Nanobody substitutions facing Apoptosis facilitator Bcl-2-like protein 14

Target, Apoptosis facilitator Bcl-2-like protein 14 from Acipenseroidei (possibly one domain of it): MEEETGLVVQELFDRQLGAITPMRKIVSCPDFRPNKKSTKKKDDESFDATLIAVKIEELSDLIDKSFIQCHVDVLVEKAKGASPDQIIAAFSQTVDGLCKPSELDSMSTLQVATAMALYAYKKSPELSPALRQAMTHFLNTDLRGWIEKQGGWMSWALRNAD

Starting nanobody, the first reference, numbered sequentially along the chain: EVQLAESGGGLVEPGGSLRLSCAASGRTSSINGLGWGRQAPGKQRELVATIISTGETGYVDSVKGRFTISRDNAKNTVYLQMNSLKPEDTAVYYCNAAMLVPYRGLQLSWGQGTQVTVSS

This is the structural model for those sequences.
């Protein structure tokens, strides 16, 4: 789960570099085939970080970012000269201040955290490693319970609405 | 529903100061953040300053160091102290409240506005 979260965050940031992986088509989860037989082909059932990242981006694009921008500017200023641990803490504090983390609000918290991380990256691309660490940490702490209840990132991404 | 009532606008000379107030009423326990925006004639409304539930404040570059947002939780009131005012600060200033809405994220409600005019 935590390694999966890191892959999702990496993909989110990679997509912002304009390096859209052209062959994102590779792989969807084979379990989608309307095949009655449980095709346990082996372990290669795919974890599709691109699919998950696209869904997260679509959700974050739905929100009004204007209020968030002021607080992203604060985050970027705090990050100058700060240690990775300080950046992780500042990121989490800002998301918590914008949102009330709870199971009822977890999707909106994901939307806000994503918009914040990607806008901060756009403002200061040099912070990408620290922002990836901060986003990964936030997802693995504040939203871990929620994503586990979804059955993991792939299960969440494949579900229509929950 | 939240109602927002601004006050404190007026006419001031360049270099002067004004303090805006905004009283929030109604379902104020649902507010995730408060802020101020402004709209100059013929321009789009822009956020100017924000304050969130932790007390953290944010500002746009054009007002940093000159404007200060603060909040009195006991009165459900947010303030904007504006110092060193410039003619380009002339606008209608609106209070806003940010409320978290599932699947929509933070949605803003706006007050009716108060005019600030900085004229030499």
């Amino acid at each position: 789960m935590e390694e999966e979260t890191g892959l999702v965050v990496q993909e989110l940031f990679d997509r912002q570099l304009g390096a859209i992986t052209p062959m994102r088509k590779i792989v969807s989860c084979p379990d989608f085939r309307p095949n009655k037989k449980s095709t346990k082909k082996k372990d290669d059932e795919s974890f599709d970080a691109t699919l998950i990242a696209v869904k997260i981006e679509e959700l974050s694009d739905l929100i009004d970012k204007s209020f968030i921008q002021c607080h992203v500017d604060v985050l970027v200023e705090k990050a100058k000269g700060a240690s990775p641990d300080q950046i992780i803490a500042a990121f989490s504090q800002t998301v918590d201040g914008l949102c009330k983390p709870s199971e009822l609000d977890s999707m909106s918290t994901l939307q806000v955290a994503t918009a914040m991380a990607l806008y901060a990256y756009k403002k200061s691309p040099e912070l990408s490693p620290a922002l990836r660490q901060a986003m990964t940490h936030f997802l693995n702490t504040d939203l871990r319970g929620w994503i586990e209840k979804q059955g993991g990132w792939m299960s969440w991404a494949l579900r229509n609405a929950d | 529903e939240v109602q927002l009532a601004e006050s404190g606008g007026g006419l001031v000379e360049p270099g002067g100061s004004l303090r805006l107030s905004c009283a929030a009423s109604g379902r104020t326990s649902s507010i995730n953040g408060l802020g101020w925006g402004r709209q100059a004639p013929g321009k789009q409304r822009e956020l100017v300053a924000t304050i969130i539930s932790t007390g953290e404040t944010g500002y746009v570059d054009s007002v940093k160091g000159r404007f200060t947002i603060s909040r009195d939780n006991a009165k459900n009131t947010v303030y904007l102290q504006m110092n060193s005012l410039k003619p380009e600060d002339t606008a209608v200033y609106y209070c806003n409240a940010a409320m978290l809405v599932p699947y929509r994220g933070l949605q803003l409600s706006w007050g009716q506005g108060t005019q600030v005019t900085v004229s030499s």

Every structure and every change in binding described here is computed; none has been measured.

1. Would p.Leu34Met/p.Glu56Thr, one substitution in CDR1 and one in CDR2, be a step backward for this binder?

Result: Yes, predicted binding worsens by a large margin, and the reference stays as it is. In the reference, the binder's Glu56 hydrogen-bonds to target His71, lies against Val74 and forms a salt bridge with Lys78. Leu34 only grazes Phe67. The mutant's interface is not modelled confidently enough to read new contacts. Thr56 has no charge to offer Lys78, which probably contributes, though the pair is not separated here.

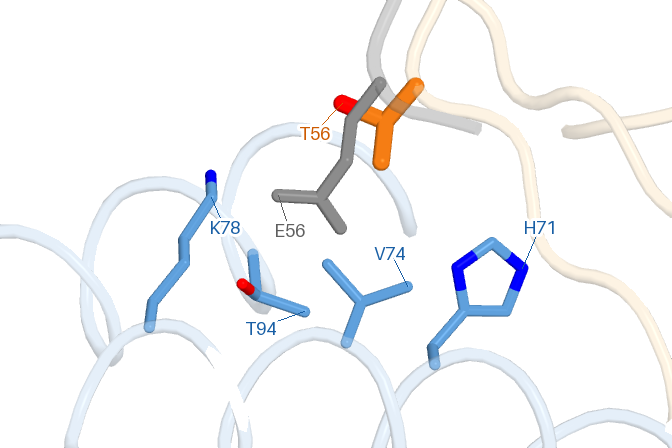
Close-up of p.Glu56Thr with target residues His71, Val74, Lys78 and Thr94; the old side chain is gray, the new one orange and the target's residues blue. In every panel, a dashed line is a polar contact in that particular model; the text counts only contacts that most of the models share.

2. Is it true that p.Asn32Phe/p.Gly33Arg, two neighbouring substitutions in CDR1, would leave binding to the target unaffected?

Result: No, binding is predicted to drop sharply, so the reference is kept. Asn32 of the binder sits against target Leu98, and Gly33 makes only slight contact with Phe67. The model gives no dependable placement for either new side chain. Arg33 puts a long, charged side chain where glycine has none, and crowding is a plausible cause. Phe32 changes at the same time, so the loss cannot be pinned on one residue.

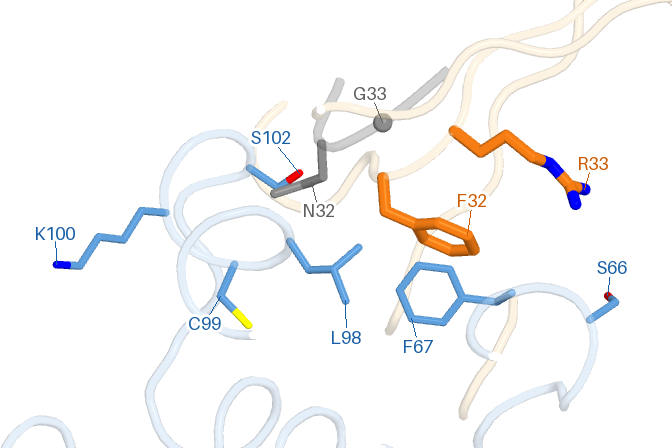
Close-up of p.Asn32Phe and p.Gly33Arg with target residues Ser66, Phe67, Leu98, Cys99, Lys100 and Ser102.

3. State whether p.Tyr59Phe/p.Val101Thr, in CDR2 and CDR3, is favourable or unfavourable for binding.

Result: Neither; it looks neutral in the prediction, and the reference is not replaced. Tyr59 of the binder touches target Cys70 and Asp73 lightly, and Phe59 holds no lasting contact. At position 101, the binder's backbone hydrogen-bonds to Ser108 both before and after the change. Because that bond does not depend on the side chain, swapping valine for threonine probably matters little here.

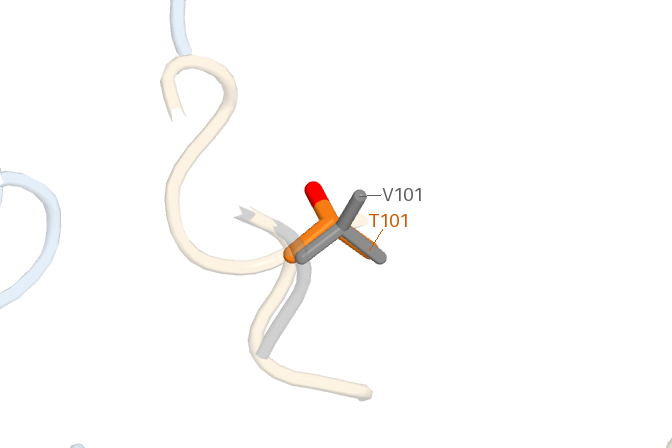
Close-up of p.Val101Thr, with no target residue close enough to be drawn.

4. What happens to binding in the p.Thr50Ile/p.Glu56Leu/p.Arg104Val variant, with two substitutions in CDR2 and one in CDR3?

Result: It likely goes down, by a large predicted margin, and the reference stands. Thr50 of the binder packs against target Phe67, Cys70 and His71 and hydrogen-bonds to His71. Glu56 also bonds to His71 and pairs with Lys78, while Arg104 skims Leu62, Ile63, Asp64 and Gln111. The mutant's own contacts cannot be read reliably. Isoleucine and leucine cannot supply the two side-chain hydrogen bonds to His71, a likely part of the cost, but the three changes remain entangled.

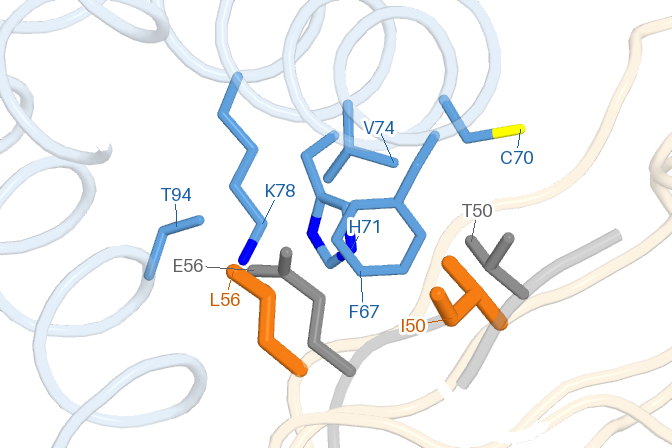
Close-up of p.Glu56Leu and p.Thr50Ile with target residues Phe67, Cys70, His71, Val74, Lys78 and Thr94.

5. When you have a moment, I would like to know how the p.Ile51Tyr/p.Ser53Tyr variant, changed twice in CDR2, compares with the reference in its affinity for the target.

Result: It falls short of the reference in predicted affinity, clearly though not drastically, and is not carried forward. Ser53 of the binder is bonded to the backbone of target Gly97 twice, once through its own backbone and once through its side chain. Ile51 has only faint contact with Phe67 and His71. No trustworthy arrangement emerges for the two tyrosines. Tyrosine is far bulkier than serine, so Tyr53 may disturb the close approach to Gly97; Tyr51 could share the blame.

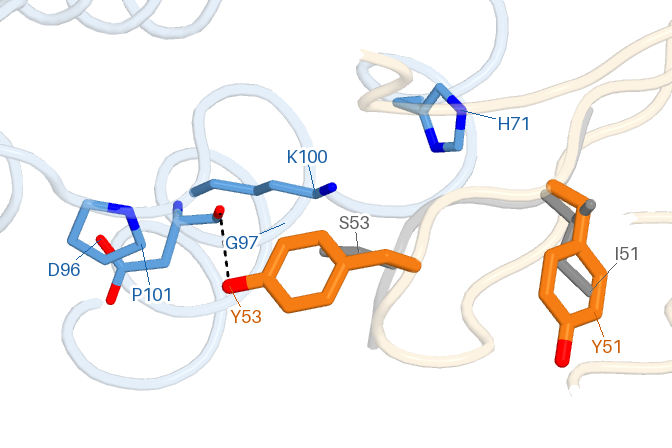
Close-up of p.Ser53Tyr and p.Ile51Tyr with target residues His71, Asp96, Gly97, Lys100 and Pro101.

6. Does p.Glu56Thr/p.Tyr103Arg, in CDR2 and CDR3, improve binding to the target?

Result: No, it makes predicted binding much worse, and the reference remains. Glu56 again gives up its links to target His71, Val74 and Lys78. Tyr103 of the binder rests on Met107, and its backbone hydrogen-bonds to Gln111. The model is too unsure of the mutant to show what replaces these contacts. Arg103 swaps an aromatic ring for a positive charge beside Met107, a less natural partner for a nonpolar side chain. Thr56 now appears in two poor mutants, each time with company.

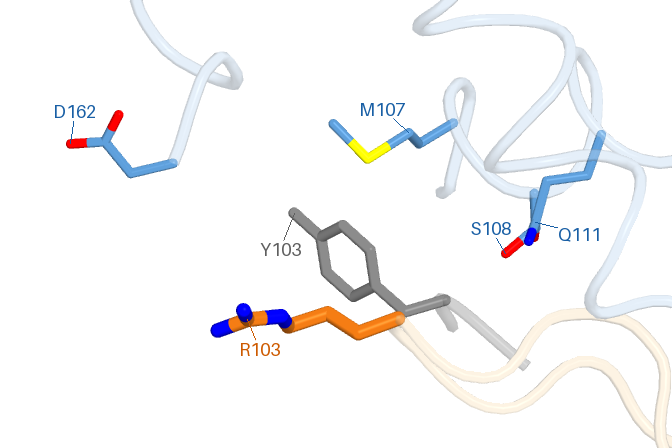
Close-up of p.Tyr103Arg with target residues Met107, Ser108, Gln111 and Asp162.

7. Would p.Gly33His/p.Glu56Asp/p.Leu108Tyr, one substitution in each CDR, be a step backward for this binder?

Result: Yes, binding is predicted to worsen greatly, and the reference is retained. Gly33 of the binder brushes target Phe67, Leu108 packs against the same phenylalanine, and Glu56 holds His71 and Lys78. None of the three replacements can be placed with confidence. Asp56 keeps the negative charge but is one carbon shorter, so it may not reach its partners as well. Whether that outweighs the changes near Phe67 is unknown.

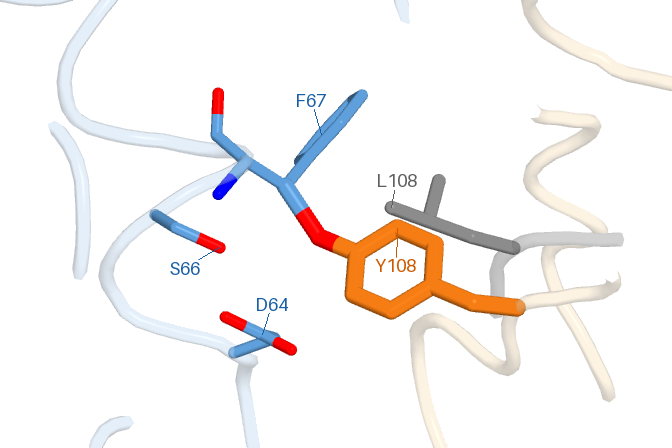
Close-up of p.Leu108Tyr with target residues Asp64, Ser66 and Phe67.

8. Is it true that p.Gly58Ala/p.Tyr103Gly, in CDR2 and CDR3, would leave binding to the target unaffected?

Result: No, binding is predicted to rise by a large margin, and this mutant becomes the new reference. Ala58 of the binder packs against target Cys70 and His71, where Gly58 had only light contact with them and Val74. Gly103 gives up the packing on Met107 and the backbone hydrogen bond to Gln111, keeping a faint touch on Ser108. Thr50 also loses its packing on Cys70. The small nonpolar methyl of alanine probably helps at position 58, but the two substitutions are not tested apart.

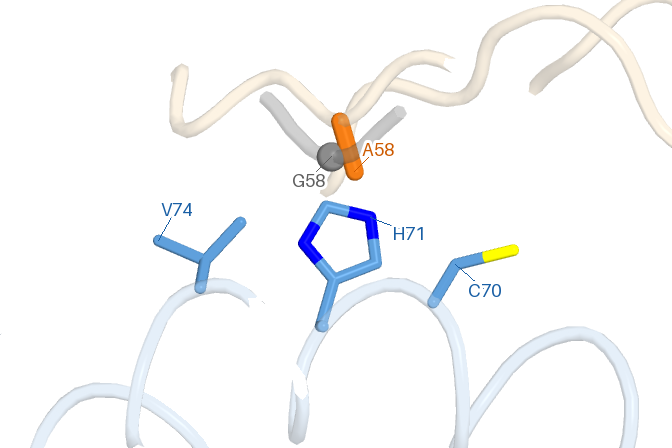
Close-up of p.Gly58Ala with target residues Cys70, His71 and Val74.

9. State whether p.Glu56Ile/p.Arg104Leu, in CDR2 and CDR3, is favourable or unfavourable for binding.

Result: Unfavourable, with a large predicted loss, so the reference holds. Glu56 of the binder bonds to target His71, packs on His71 and Val74, and pairs with Lys78. Ile56 turns to Gln93 and Thr94 instead, and Ile52 gains packing on Thr94. Leu104 still skims Leu62 and Ile63 but no longer touches Gln111. The uncharged isoleucine cannot replace the salt bridge, which may explain part of the loss.

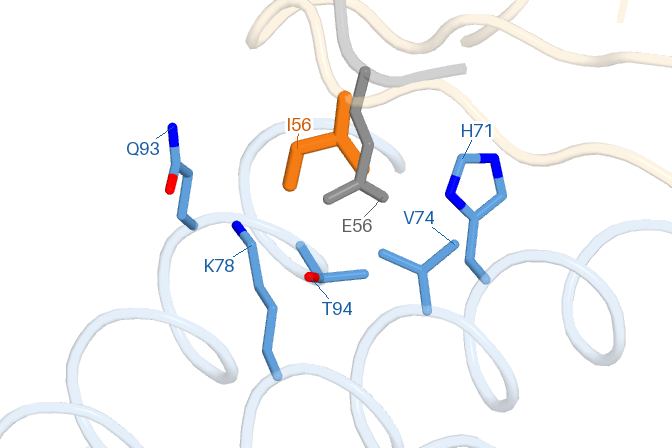
Close-up of p.Glu56Ile with target residues His71, Val74, Lys78, Gln93 and Thr94.

10. What happens to binding in the p.Leu34His/p.Pro102Arg variant, changed in CDR1 and CDR3?

Result: It likely goes up; the predicted gain is clear, and this mutant becomes the reference. His34 of the binder makes the same slight contact with target Phe67 that Leu34 did. Arg102 lies near Asp105 as well as Ser108, whereas Pro102 touched only Ser108. Thr50 packs on Cys70 again. Attraction between the positive Arg102 and the negative Asp105 is a reasonable explanation, though His34 arrives in the same step.

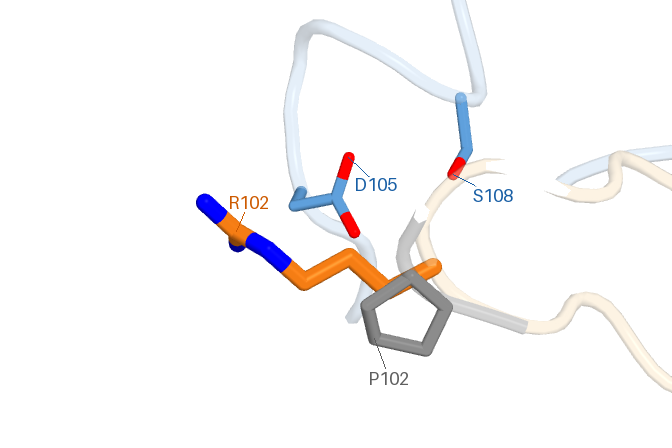
Close-up of p.Pro102Arg with target residues Asp105 and Ser108.

11. When you have a moment, I would like to know how the p.Asn32Met/p.Leu100Tyr variant, changed in CDR1 and CDR3, compares with the reference in its affinity for the target.

Result: It falls far short of the reference in predicted affinity and is set aside. In the reference, the side chain of Asn32 hydrogen-bonds to the backbone of target Leu98 and Cys99 and packs on Leu98. Met32 packs on Leu104 instead. Leu100 moves from Cys99 and Ser108 to Leu104 and Ser108 when it becomes tyrosine. Methionine lacks the amide needed for those hydrogen bonds, a probable cost, but Tyr100 may matter too.

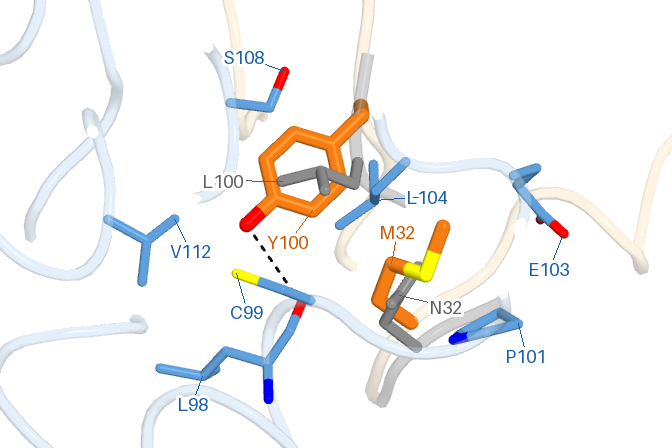
Close-up of p.Asn32Met and p.Leu100Tyr with target residues Leu98, Cys99, Pro101, Glu103, Leu104, Ser108 and Val112.

12. Does p.Asn32Lys/p.Gly35Val/p.Thr57Ile, with two substitutions in CDR1 and one in CDR2, improve binding to the target?

Result: No, predicted binding becomes much worse, and the reference does not change. Asn32 again stands to lose its hydrogen bonds to the backbone of target Leu98 and Cys99. Gly35 barely meets Phe67, and Thr57 has weak contact with His71 and Val74. The mutant's interface is too uncertain to describe. Lys32 is longer than asparagine and carries a charge, so it may fit this spot poorly; the other two changes cannot be excluded.

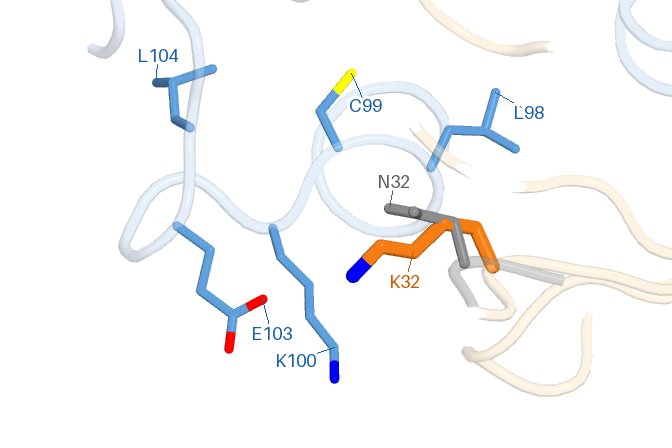
Close-up of p.Asn32Lys with target residues Leu98, Cys99, Lys100, Glu103 and Leu104.

13. Would p.Ile52Val/p.Thr54Arg/p.Asn96Gln, with two substitutions in CDR2 and one in CDR3, be a step backward for this binder?

Result: Yes, a large one according to the prediction, and the reference is kept. Ile52 of the binder packs against target Phe67, His71, Gly97 and Leu98. Thr54 packs on Gly97, and Asn96 lightly touches Phe67. What the replacements do is not resolved. Arg54 is much larger than threonine and charged, so it may crowd the surface around Gly97, but this trial cannot separate it from the other two.

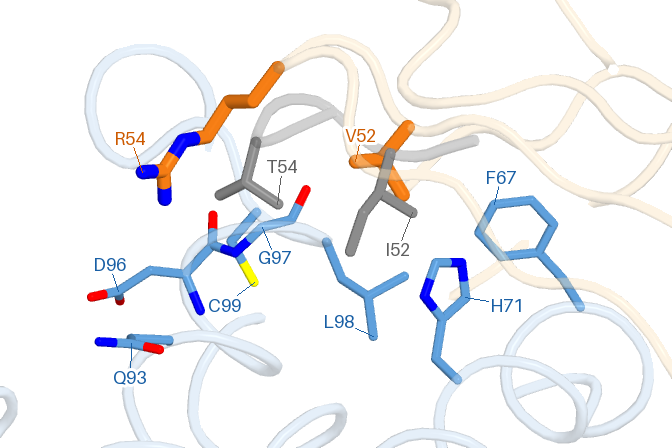
Close-up of p.Ile52Val and p.Thr54Arg with target residues Phe67, His71, Gln93, Asp96, Gly97, Leu98 and Cys99.

14. Is it true that p.His34Ser/p.Arg104Lys/p.Gly105Leu, one substitution in CDR1 and two in CDR3, would leave binding to the target unaffected?

Result: No, binding is predicted to drop, plainly but not drastically, and the reference survives. Ser34 still just reaches target Phe67. Lys104 loses the light contacts Arg104 had with Ile63, Asp64 and Gln111. Leu105 packs on Leu62 and Ile63, where Gly105 only brushed Ile63 and Gln111. Elsewhere, Ile52 packs on Thr94 and Glu56 hydrogen-bonds to it. With more contacts gained than lost, the contacts do not explain the decline.

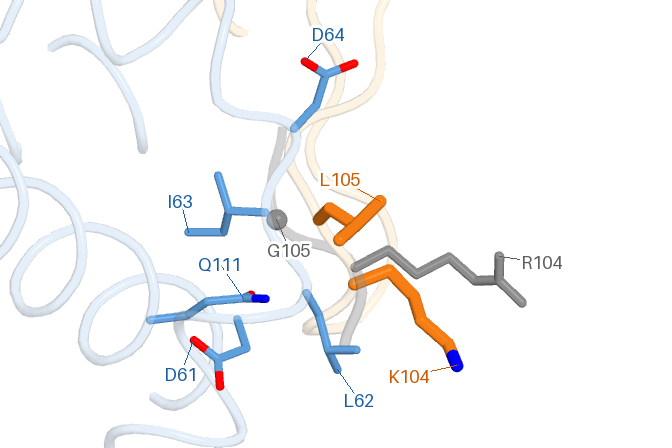
Close-up of p.Gly105Leu and p.Arg104Lys with target residues Asp61, Leu62, Ile63, Asp64 and Gln111.

15. State whether p.Asn32Tyr/p.Ala58Leu/p.Val101Ile, one substitution in each CDR, is favourable or unfavourable for binding.

Result: Unfavourable, by a large predicted margin, and the reference continues. Asn32 is the residue bonded to the backbone of target Leu98 and Cys99, Ala58 packs on Cys70 and His71, and Val101 slightly touches Ser108. The new contacts are too poorly defined to compare. Leu58 is considerably larger than alanine and may not fit the same space, though Tyr32 and Ile101 are equally untested alone.

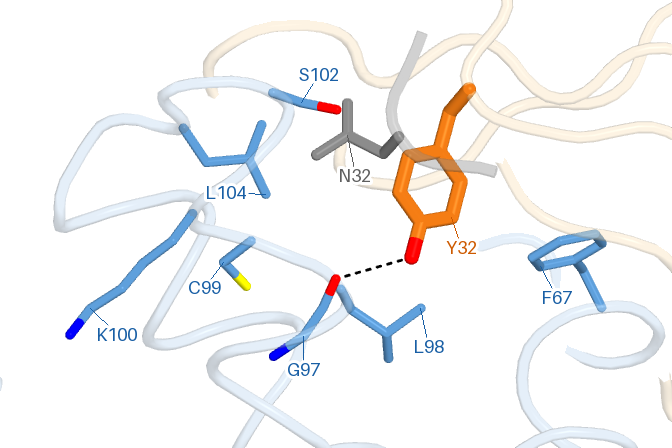
Close-up of p.Asn32Tyr with target residues Phe67, Gly97, Leu98, Cys99, Lys100, Ser102 and Leu104.

16. What happens to binding in the p.Glu56Gly/p.Arg102Glu variant, changed in CDR2 and CDR3?

Result: It likely goes down, with a large predicted loss, and the reference is untouched. Gly56 of the binder retains only a faint touch on target His71, without the hydrogen bond, the packing on Val74 or the salt bridge with Lys78. Glu102 now places a negative charge close to the negative Asp105, where Arg102 was positive. Both substitutions therefore work against favourable charge pairing, which fits the result without showing which weighs more.

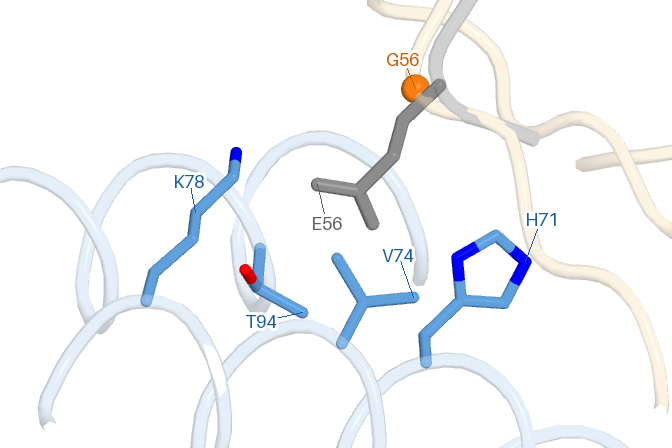
Close-up of p.Glu56Gly with target residues His71, Val74, Lys78 and Thr94.

17. When you have a moment, I would like to know how the p.Ile52Leu/p.Arg102Gln variant, changed in CDR2 and CDR3, compares with the reference in its affinity for the target.

Result: It falls well short of the reference in predicted affinity and is not adopted. Leu52 packs on the same target residues as Ile52: Phe67, His71, Gly97 and Leu98. The backbone at Gln102 gains a hydrogen bond to Asp105, and that at Val101 gains one to Ser108. However, Ser53 loses both hydrogen bonds to Gly97, and Thr54 no longer packs there. Leucine's different shape may upset these neighbours, but the loss of Arg102's charge is not ruled out.

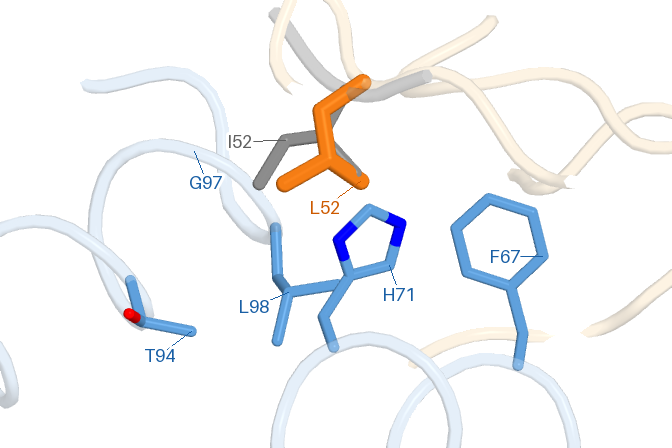
Close-up of p.Ile52Leu with target residues Phe67, His71, Thr94, Gly97 and Leu98.

18. Does p.Thr54Asn/p.Glu56Ile/p.Arg104Leu, with two substitutions in CDR2 and one in CDR3, improve binding to the target?

Result: Yes, predicted binding improves clearly, and this mutant becomes the reference. The side chain of Asn54 hydrogen-bonds to the backbone of target Gln93 and still packs on Gly97. Ile56 packs on Gln93, giving up His71, Val74 and Lys78, while Leu104 packs on Ile63. The Ile56 and Leu104 pair fares badly in trial 9, where Thr54 is unchanged. Asn54's added hydrogen bond may make the difference, but that earlier reference also lacks His34 and Arg102.

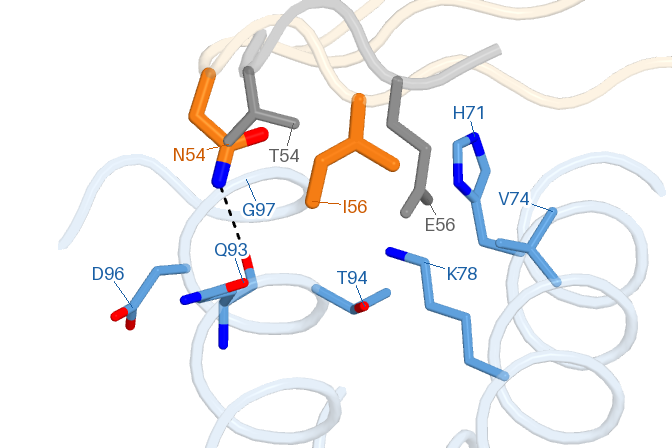
Close-up of p.Glu56Ile and p.Thr54Asn with target residues His71, Val74, Lys78, Gln93, Thr94, Asp96 and Gly97.

With all trials told, the best design is the mutant from trial 18. It carries p.Leu34His/p.Thr54Asn/p.Glu56Ile/p.Gly58Ala/p.Pro102Arg/p.Tyr103Gly/p.Arg104Leu and is predicted to bind far better than the starting nanobody: EVQLAESGGGLVEPGGSLRLSCAASGRTSSINGHGWGRQAPGKQRELVATIISNGITAYVDSVKGRFTISRDNAKNTVYLQMNSLKPEDTAVYYCNAAMLVRGLGLQLSWGQGTQVTVSS

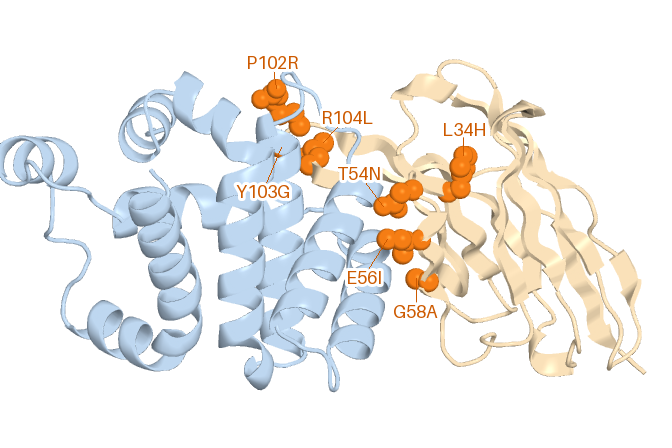
The whole final complex, with the target pale blue, the binder pale orange and the side chains that differ from the start shown as orange spheres.

What does this target want from a binder? The predictions favor a nonpolar centre around target Phe67, framed by hydrogen bonds. In the final model, binder residues Leu47, Thr50, Ile52, Ala98, Leu106 and Leu108 all pack on Phe67. Ile52 looks worth keeping, since both valine and leucine there accompany large predicted losses, though never alone. Thr50 combines packing with a hydrogen bond to His71.

Around that centre, small or polar side chains are favored. Asn32 hydrogen-bonds to the backbone of the target near Leu98, and phenylalanine, methionine, lysine and tyrosine all appear in much weaker mutants. Ser53 suits Gly97, and tyrosine there is best avoided. Asn54 reaches the backbone of Gln93, while arginine at 54 appears in a poor mutant. Position 58 favors alanine over glycine in the one mutant that tries it, and leucine does badly in mixed company. Bulk at Gly33 also looks risky.

Position 56 depends on its surroundings. Glutamate pairs with Lys78, and threonine, leucine, aspartate and glycine all accompany large losses. Isoleucine succeeds only alongside Asn54 and the later background. Position 102, near Asp105, seems to prefer positive arginine; glutamate and glutamine both appear in much weaker mutants. At 103, glycine is favored over tyrosine and arginine is not, again without a test in isolation. Leu104 can pack on Ile63, but its value is tied to its companions.

Most of these lessons come from combined substitutions, so single changes at positions 32, 52, 56 and 102 would be the most informative next comparisons.